The target is the sulfurtransferase complex subunit TusD from Gammaproteobacteria.

Target sequence: MKFALLVTGGPFQSKSCHSALSFAKAIIAHPDHELIGVFFYEDAVLVANQLSNPPRDEMNITHSWQQLAQTSGVELKVCIAAAIRRGILNEAEATRHEQAHHNLASGFTLEGLGTLIELEQQADRLVRFRP

Starting minibinder sequence: GGRLVTDKEAKARLKAILEEFPDIPKTESEIALLAKWVQYLLNRGFTEAEVRENIDGFRKALQ

The predicted pose of the binder on its target:
């Protein structure tokens, strides 16, 4: 079964990114299922901020998602408009917005909402993780 | 102290939750997926109530 995940809850005030990570790992571990992509929208785009430094007694959810992408090859897609609005920039967008710095964590890509529509069309199931 | 939840324990907890949600698909493959998910959630410190809420969210996504 092909799954796509839509994550909209922010990583600091909800467990949405953590629930989704656990589900993503379960899909990838299962031989009969495929995770075709994860789309971060609204406040969930903050998961892709490489400058995030939570307290030492908390899991670094950004690093956990990066590790999953590195080991499984899953695509981590971040809504470009929601990201830029919240100060999450790759190098190209930093240049376009005349910003000296960029902070998109490795393993994440900035995508338009058209990518979410494509994921929904391709997946057998779209599972939403809200705040 | 957080002792890790075993696969057997996660399956038992999923069985109890599925009694509340009889409309969730029950193929062997889907049950195995949900059991692994429950195991990971519990091992990350999710409460029983939070795990139930995640299973309910998955059930609603089937509609």
């Amino acid at each position: 079964m092909k799954f796509a995940l839509l994550v909209t809850g922010g990583p600091f005030q909800s467990k949405s990114c953590h629930s989704a990570l656990s589900f993503a790992k379960a899909i990838i571990a299962h031989p009969d299922h495929e995770l075709i992509g994860v789309f971060f929208y609204e406040d969930a785009v903050l998961v892709a901020n490489q400058l995030s430094n939570p307290p030492r007694d908390e899991m670094n959810i950004t690093h956990s998602w990066q590790q999953l992408a590195q080991t499984s090859g899953v695509e981590l897609k971040v809504c470009i408009a929601a990201a830029i609005r919240r100060g999450i920039l790759n190098e190209a967008e930093a240049t376009r917005h005349e910003q000296a710095h960029h902070n998109l964590a490795s393993g994440f890509t900035l995508e338009g909402l058209g990518t979410l529509i494509e994921l929904e069309q391709q997946a057998d199931r779209l599972v939403r993780f809200r705040p | 102290g957080g002792r890790l939840v075993t696969d057997k324990e996660a399956k038992a907890r999923l069985k109890a939750i599925l009694e509340e949600f009889p409309d969730i698909p029950k193929t062997e493959s889907e049950i195995a997926l949900l059991a692994k998910w429950v195991q990971y959630l519990l091992n990350r410190g999710f409460t029983e109530a939070e795990v139930r809420e995640n299973i309910d969210g998955f059930r609603k996504a089937l509609q």

Every structure and binding outcome described here is a computational prediction, not a measurement.

## Round 1: positions 33 and 37

The starting design is the first template, the running best on which substitutions are made. Changing its Leu33 to Ala and Trp37 to Phe lowers predicted affinity. In the template, these helix 2 residues cover a largely hydrophobic patch: Leu33 meets target Phe3, Phe23, Ala26, Ile27 and His33, while Trp37 lies against target Ser22, Phe23 and Phe129 and hydrogen-bonds to the Ser19 backbone. The variant cannot be placed reliably, and the two effects cannot be separated.

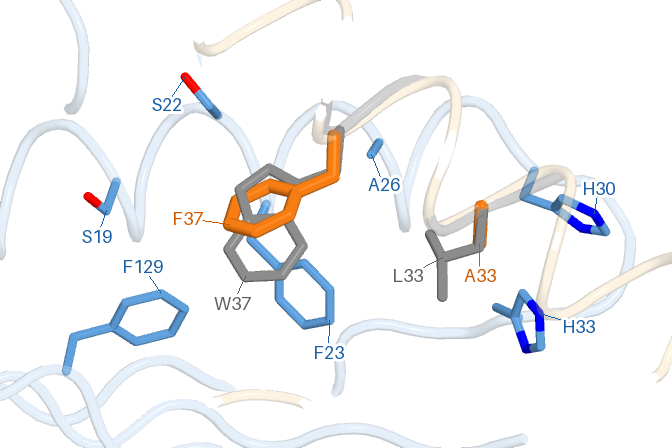
Leu33 to Ala and Trp37 to Phe, overlaid on the template's pose, with old side chains gray, new ones orange and target residues, including Phe23 and Phe129, blue. Dashes in these pictures mark polar contacts in a single prediction; the discussion ignores those that don't recur across predictions.

## Round 2: position 40

Substituting Tyr40 to Ser in helix 2 is predicted to be harmful. The tyrosine rests along a target helix at Ser22, Lys25 and Ala26. Serine may be too short to engage that surface, although the variant's placement is too uncertain to confirm this.

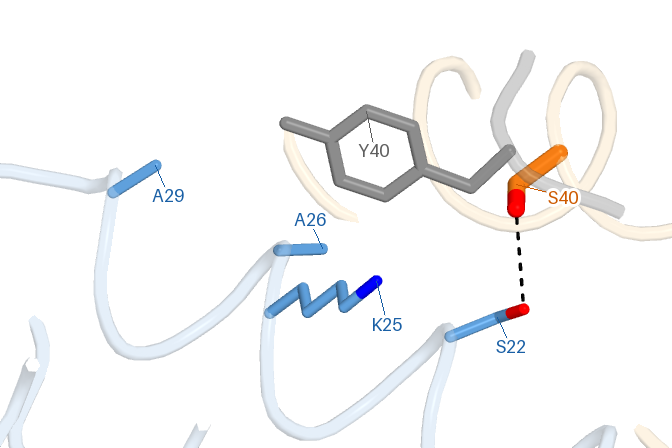
Tyr40 to Ser beside target Ser22, Lys25 and Ala26.

## Round 3: position 44

With Arg44 to Lys, the design is less likely to bind, by the model. The arginine extends from helix 2 to Met59 in a target loop, whereas the lysine variant has no dependable binding geometry. Both residues are positive, so charge alone does not appear to satisfy this position.

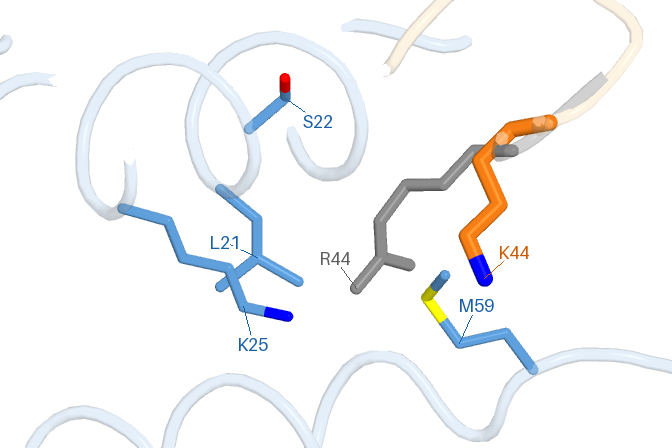
Arg44 to Lys near target Ser22, Lys25 and Met59.

## Round 4: position 33

Leu33 to Ala, now made alone, has a negative predicted effect. The model settles on no clear complex, but a methyl group could hardly fill the space that leucine occupies among target Phe3, Phe23, Ala26, Ile27 and His33. Lost hydrophobic packing is the likely cost.

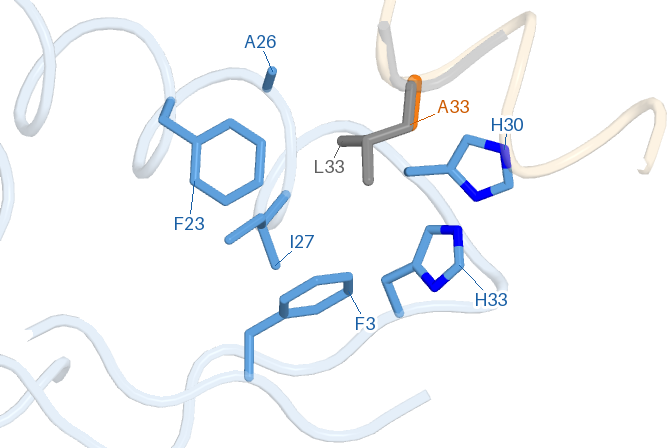
Leu33 to Ala, overlaid on the template's pose, among target Phe3, Phe23, Ala26 and Ile27.

## Round 5: positions 40 and 61

Combining Tyr40 to Thr with Ala61 to Val is expected to give a weaker binder. Threonine replaces the ring lying along target Ser22, Lys25 and Ala26, and valine adds bulk in helix 3, where alanine only grazes target Leu126 and Val127. Both new residues are beta-branched and generally less suited to helices, but no trustworthy pose emerges, and neither can be singled out.

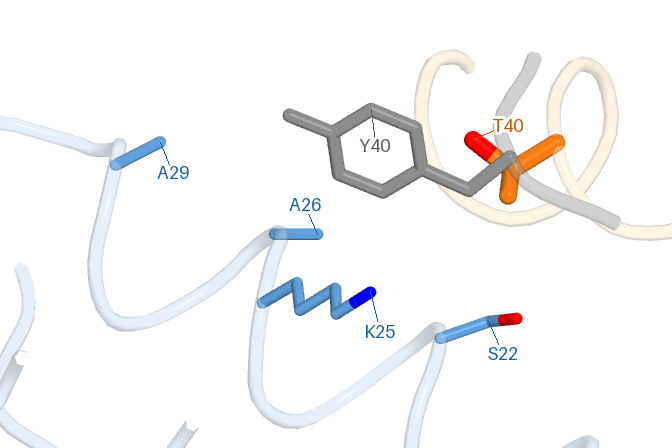
Tyr40 to Thr beside target Ser22, Lys25 and Ala26.

## Round 6: positions 29 and 41

When Ser29 to Glu accompanies Leu41 to Phe, predicted affinity falls. In the template's helix 2, Ser29 hydrogen-bonds to target His33, and Leu41 sits against target Ser19 and Ser22. Either larger side chain might disturb this fit, though the variant's own contacts are unresolved.

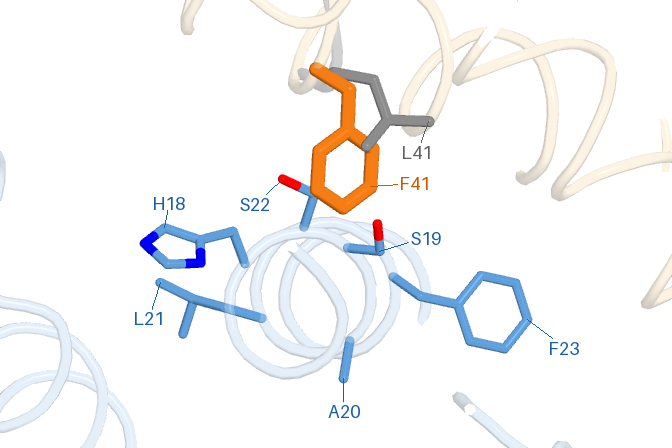
Leu41 to Phe, overlaid on the template's pose, near target Ser19 and Ser22.

## Round 7: position 30

The predicted effect of Glu30 to Asp is negative. This helix 2 glutamate forms a salt bridge with Arg125 on a target strand. Aspartate keeps the charge but is one methylene shorter, which suggests that reach matters, although the model offers no reliable pose to check.

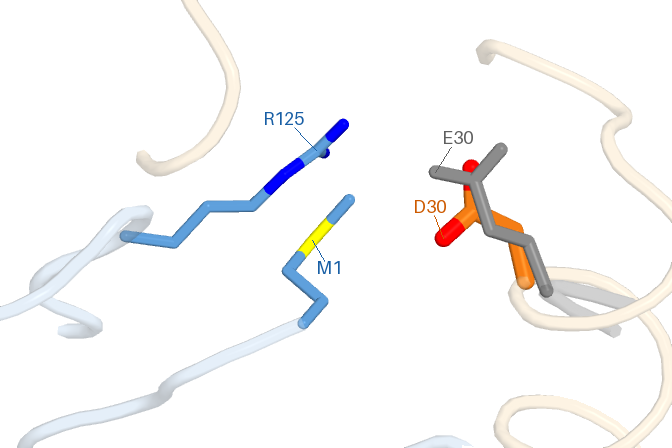
Glu30 to Asp, overlaid on the template's pose, with target Met1 and Arg125.

## Round 8: position 44

Arg44 to Gln is predicted to be helpful, and the variant becomes the template. Glutamine preserves the contact with target Met59 and adds a hydrogen bond to target Ser22. Taken with the lysine result, this suggests that a neutral amide of moderate length suits the site better than a long cation.

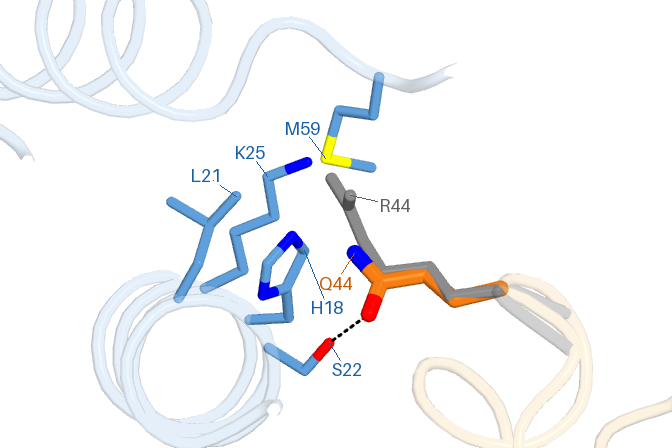
Arg44 to Gln with target Ser22, Lys25 and Met59.

## Round 9: position 46

Changing Phe46 to Asn makes the design far less likely to bind, by the model. Phe46 lies in the loop between binder helices 2 and 3 and leans on target Lys15, His18 and Ser19. The variant has no well-defined placement, plausibly because a small polar amide cannot replace the ring's broad nonpolar face.

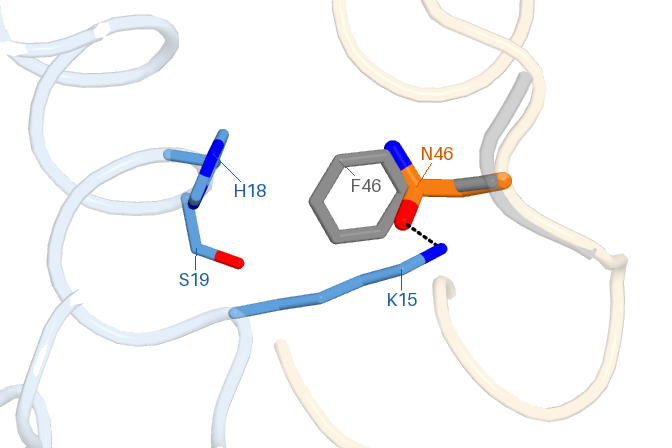
Phe46 to Asn beside target Lys15, His18 and Ser19.

## Round 10: positions 54 and 58

With Asn54 to Tyr and Phe58 to Tyr, both in helix 3, predicted affinity falls sharply. In the template, Asn54 hydrogen-bonds to target Ser19, and Phe58 fits against target Phe23 and Val127. A bulky ring may be unable to reproduce the asparagine's close polar contact, but the complex is uncertain and the pairing leaves the cause open.

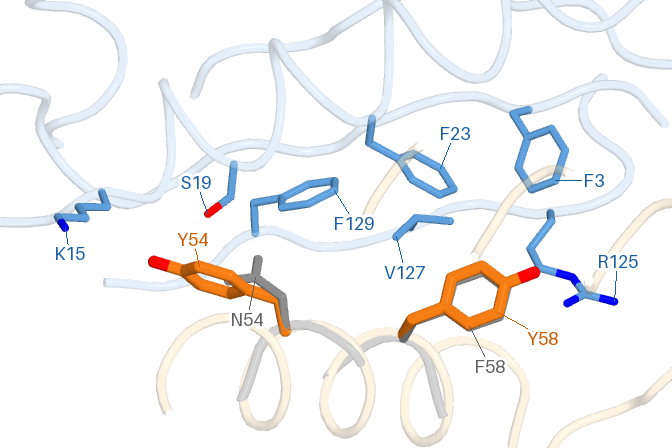
Asn54 to Tyr and Phe58 to Tyr, overlaid on the template's pose, near target Ser19, Phe23 and Val127.

## Round 11: position 61

The Ala61 to Ser variant is expected to be a much stronger binder and takes over as the template. Where alanine only brushes target Leu126, serine lies against target Val127 and hydrogen-bonds to the Arg128 backbone. Backbone groups at a strand's edge make good partners for a small hydroxyl, so this bond probably anchors the end of helix 3. Elsewhere, binder Gln44 loses contact with target Met59, and the bond between binder Ser29 and target His33 shifts to the serine's backbone.

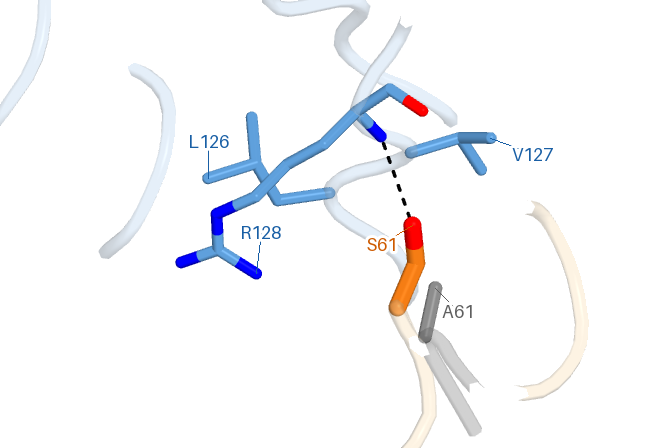
Ala61 to Ser beside target Leu126, Val127 and Arg128.

## Round 12: positions 54 and 61

Asn54 to Phe together with Ser61 to Ala has a strongly negative predicted effect. The pair removes the groups that hydrogen-bond to target Ser19 and the Arg128 backbone, and no convincing pose remains. Reversing the previous substitution presumably explains part of the loss, and the ring at position 54 may add to it.

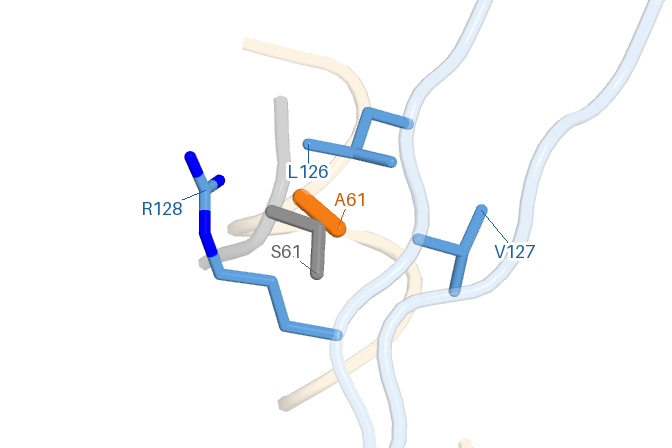
Ser61 to Ala, overlaid on the template's pose, with target Leu126, Val127 and Arg128.

## Round 13: positions 15 and 58

On substituting binder Lys15 to Leu and Phe58 to Tyr, predicted affinity rises, and both enter the template. Tyr58 keeps the ring's contacts with target Phe23 and Val127 and adds a hydrogen bond to target Arg125. The side chain of binder Ser29 also gains bonds to target His30 and His33.

Position 15, in helix 1, makes no consistent target contact as either residue. The tyrosine is thus the more evident explanation, though it is not tested alone. Its presence here also points to Tyr54 as the likelier problem in round 10.

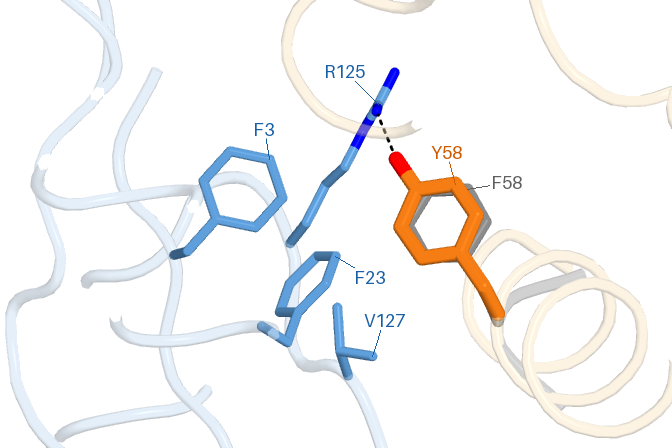
Phe58 to Tyr among target Phe3, Phe23, Arg125 and Val127.

## Round 14: position 41

Leu41 to Val leaves predicted affinity about the same, and the template is retained. Leucine contacts target Ser19 and Ser22, whereas the shorter valine only skims Ser22. Binder Phe46 gains contact with target Ser19, which may compensate.

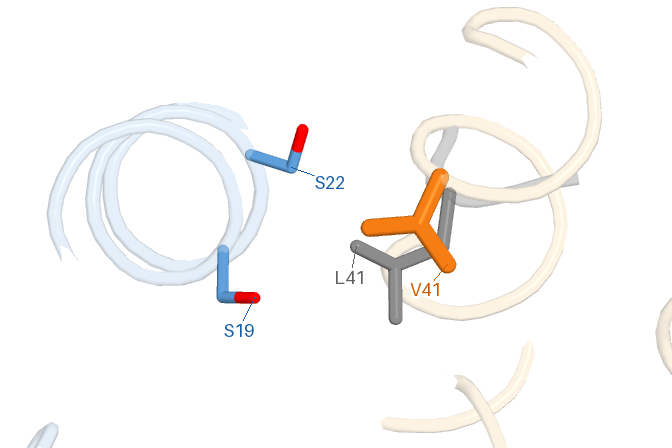
Leu41 to Val with target Ser19 and Ser22.

## Round 15: positions 32 and 61

Ala32 to Arg with Ser61 to Arg is predicted to be very harmful. In helix 2, Arg32 lies against target His30 and Pro31, where alanine scarcely reaches His30. Arg61 keeps the contact with target Val127 and the bond to the Arg128 backbone, and also rests against Arg128. These contacts do not explain the loss. Added positive charge near the target's arginines may be unfavorable, but neither substitution is isolated.

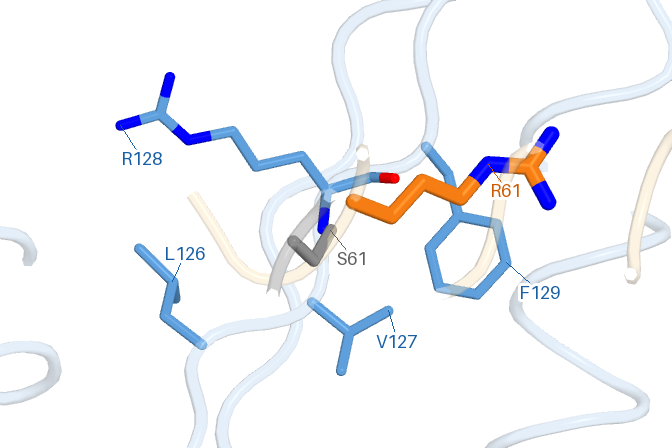
Ser61 to Arg beside target Val127, Arg128 and Phe129.

## Round 16: position 37

Trp37 to Tyr is predicted to be harmless but offers no clear gain, so the template keeps tryptophan. Tyrosine still meets target Ser22 and Phe23, while giving up target Phe129 and the bond to the Ser19 backbone. Binder Leu33 also loses contact with target Phe23. An aromatic ring over the middle of this patch may therefore be sufficient.

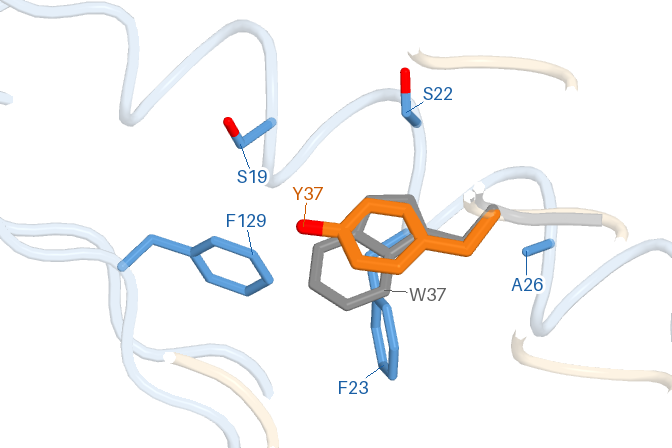
Trp37 to Tyr near target Ser19, Ser22, Phe23 and Phe129.

## Round 17: positions 37 and 54

Pairing Trp37 to Tyr with Asn54 to Ala is expected to give a far weaker binder. Tyr37 and Leu33 behave as in round 16, but Ala54 has no lasting target contact in place of the hydrogen bond to target Ser19. Binder Ser29 also loses a bond to target His30. Since Tyr37 alone is tolerated, the comparison implicates Ala54, at least in this background. Both original residues bond to target Ser19, and losing them together may be especially costly.

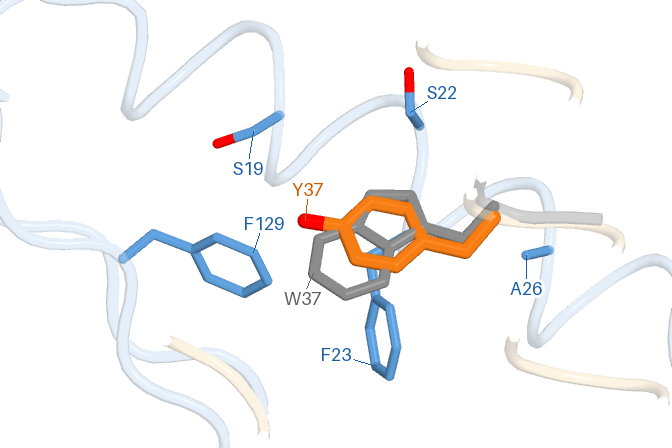
Trp37 to Tyr with target Ser19, Ser22, Phe23 and Phe129.

## Round 18: position 40

The predicted effect of Tyr40 to Asn is roughly neutral, and the template stands. Asparagine gives up target Lys25 and Ala26 but stays against target Ser22 and hydrogen-bonds to its backbone, perhaps offsetting the lost packing. A ring thus seems dispensable here. Serine and threonine appear only on an earlier template, so they are not directly comparable.

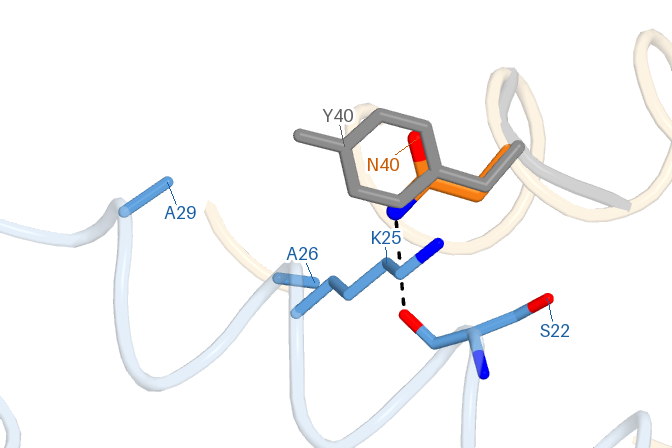
Tyr40 to Asn beside target Ser22, Lys25 and Ala26.

## The final design and the preferences of TusD

The best design in the series is the template from round 13, which carries Lys15 to Leu, Arg44 to Gln, Phe58 to Tyr and Ala61 to Ser. Its interface is modelled with confidence, and it is expected to be a much stronger binder than the starting design.

Final sequence: GGRLVTDKEAKARLLAILEEFPDIPKTESEIALLAKWVQYLLNQGFTEAEVRENIDGYRKSLQ

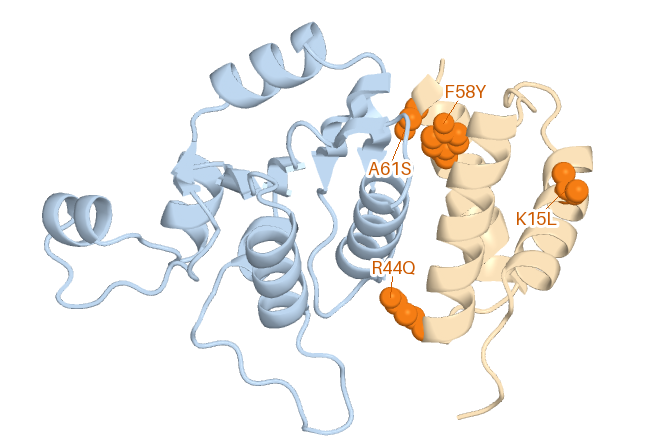
The whole final complex, with the target pale blue, the binder pale orange and side chains that differ from the start as orange spheres.

The predictions favor a binder that covers the nonpolar surface around target Phe23 with leucine at position 33, tryptophan or tyrosine at 37 and an aromatic ring at 58, where tyrosine can also reach target Arg125. In the binder's loop, they favor keeping Phe46 against target Lys15 and His18.

Around this core, they favor polar side chains of suitable length: serine at 61 for the backbone of target Arg128, asparagine at 54 for target Ser19, glutamine at 44 for target Ser22 and glutamate at 30 for target Arg125. With these in place, position 40 accepts asparagine and position 41 accepts valine.

By the model, the substitutions to avoid are alanine at 33, asparagine at 46, aspartate at 30, lysine at 44 and, at least in the starting design, serine at 40. Replacing Asn54 or placing arginines at 32 and 61 is also disfavored, although that evidence comes from paired substitutions.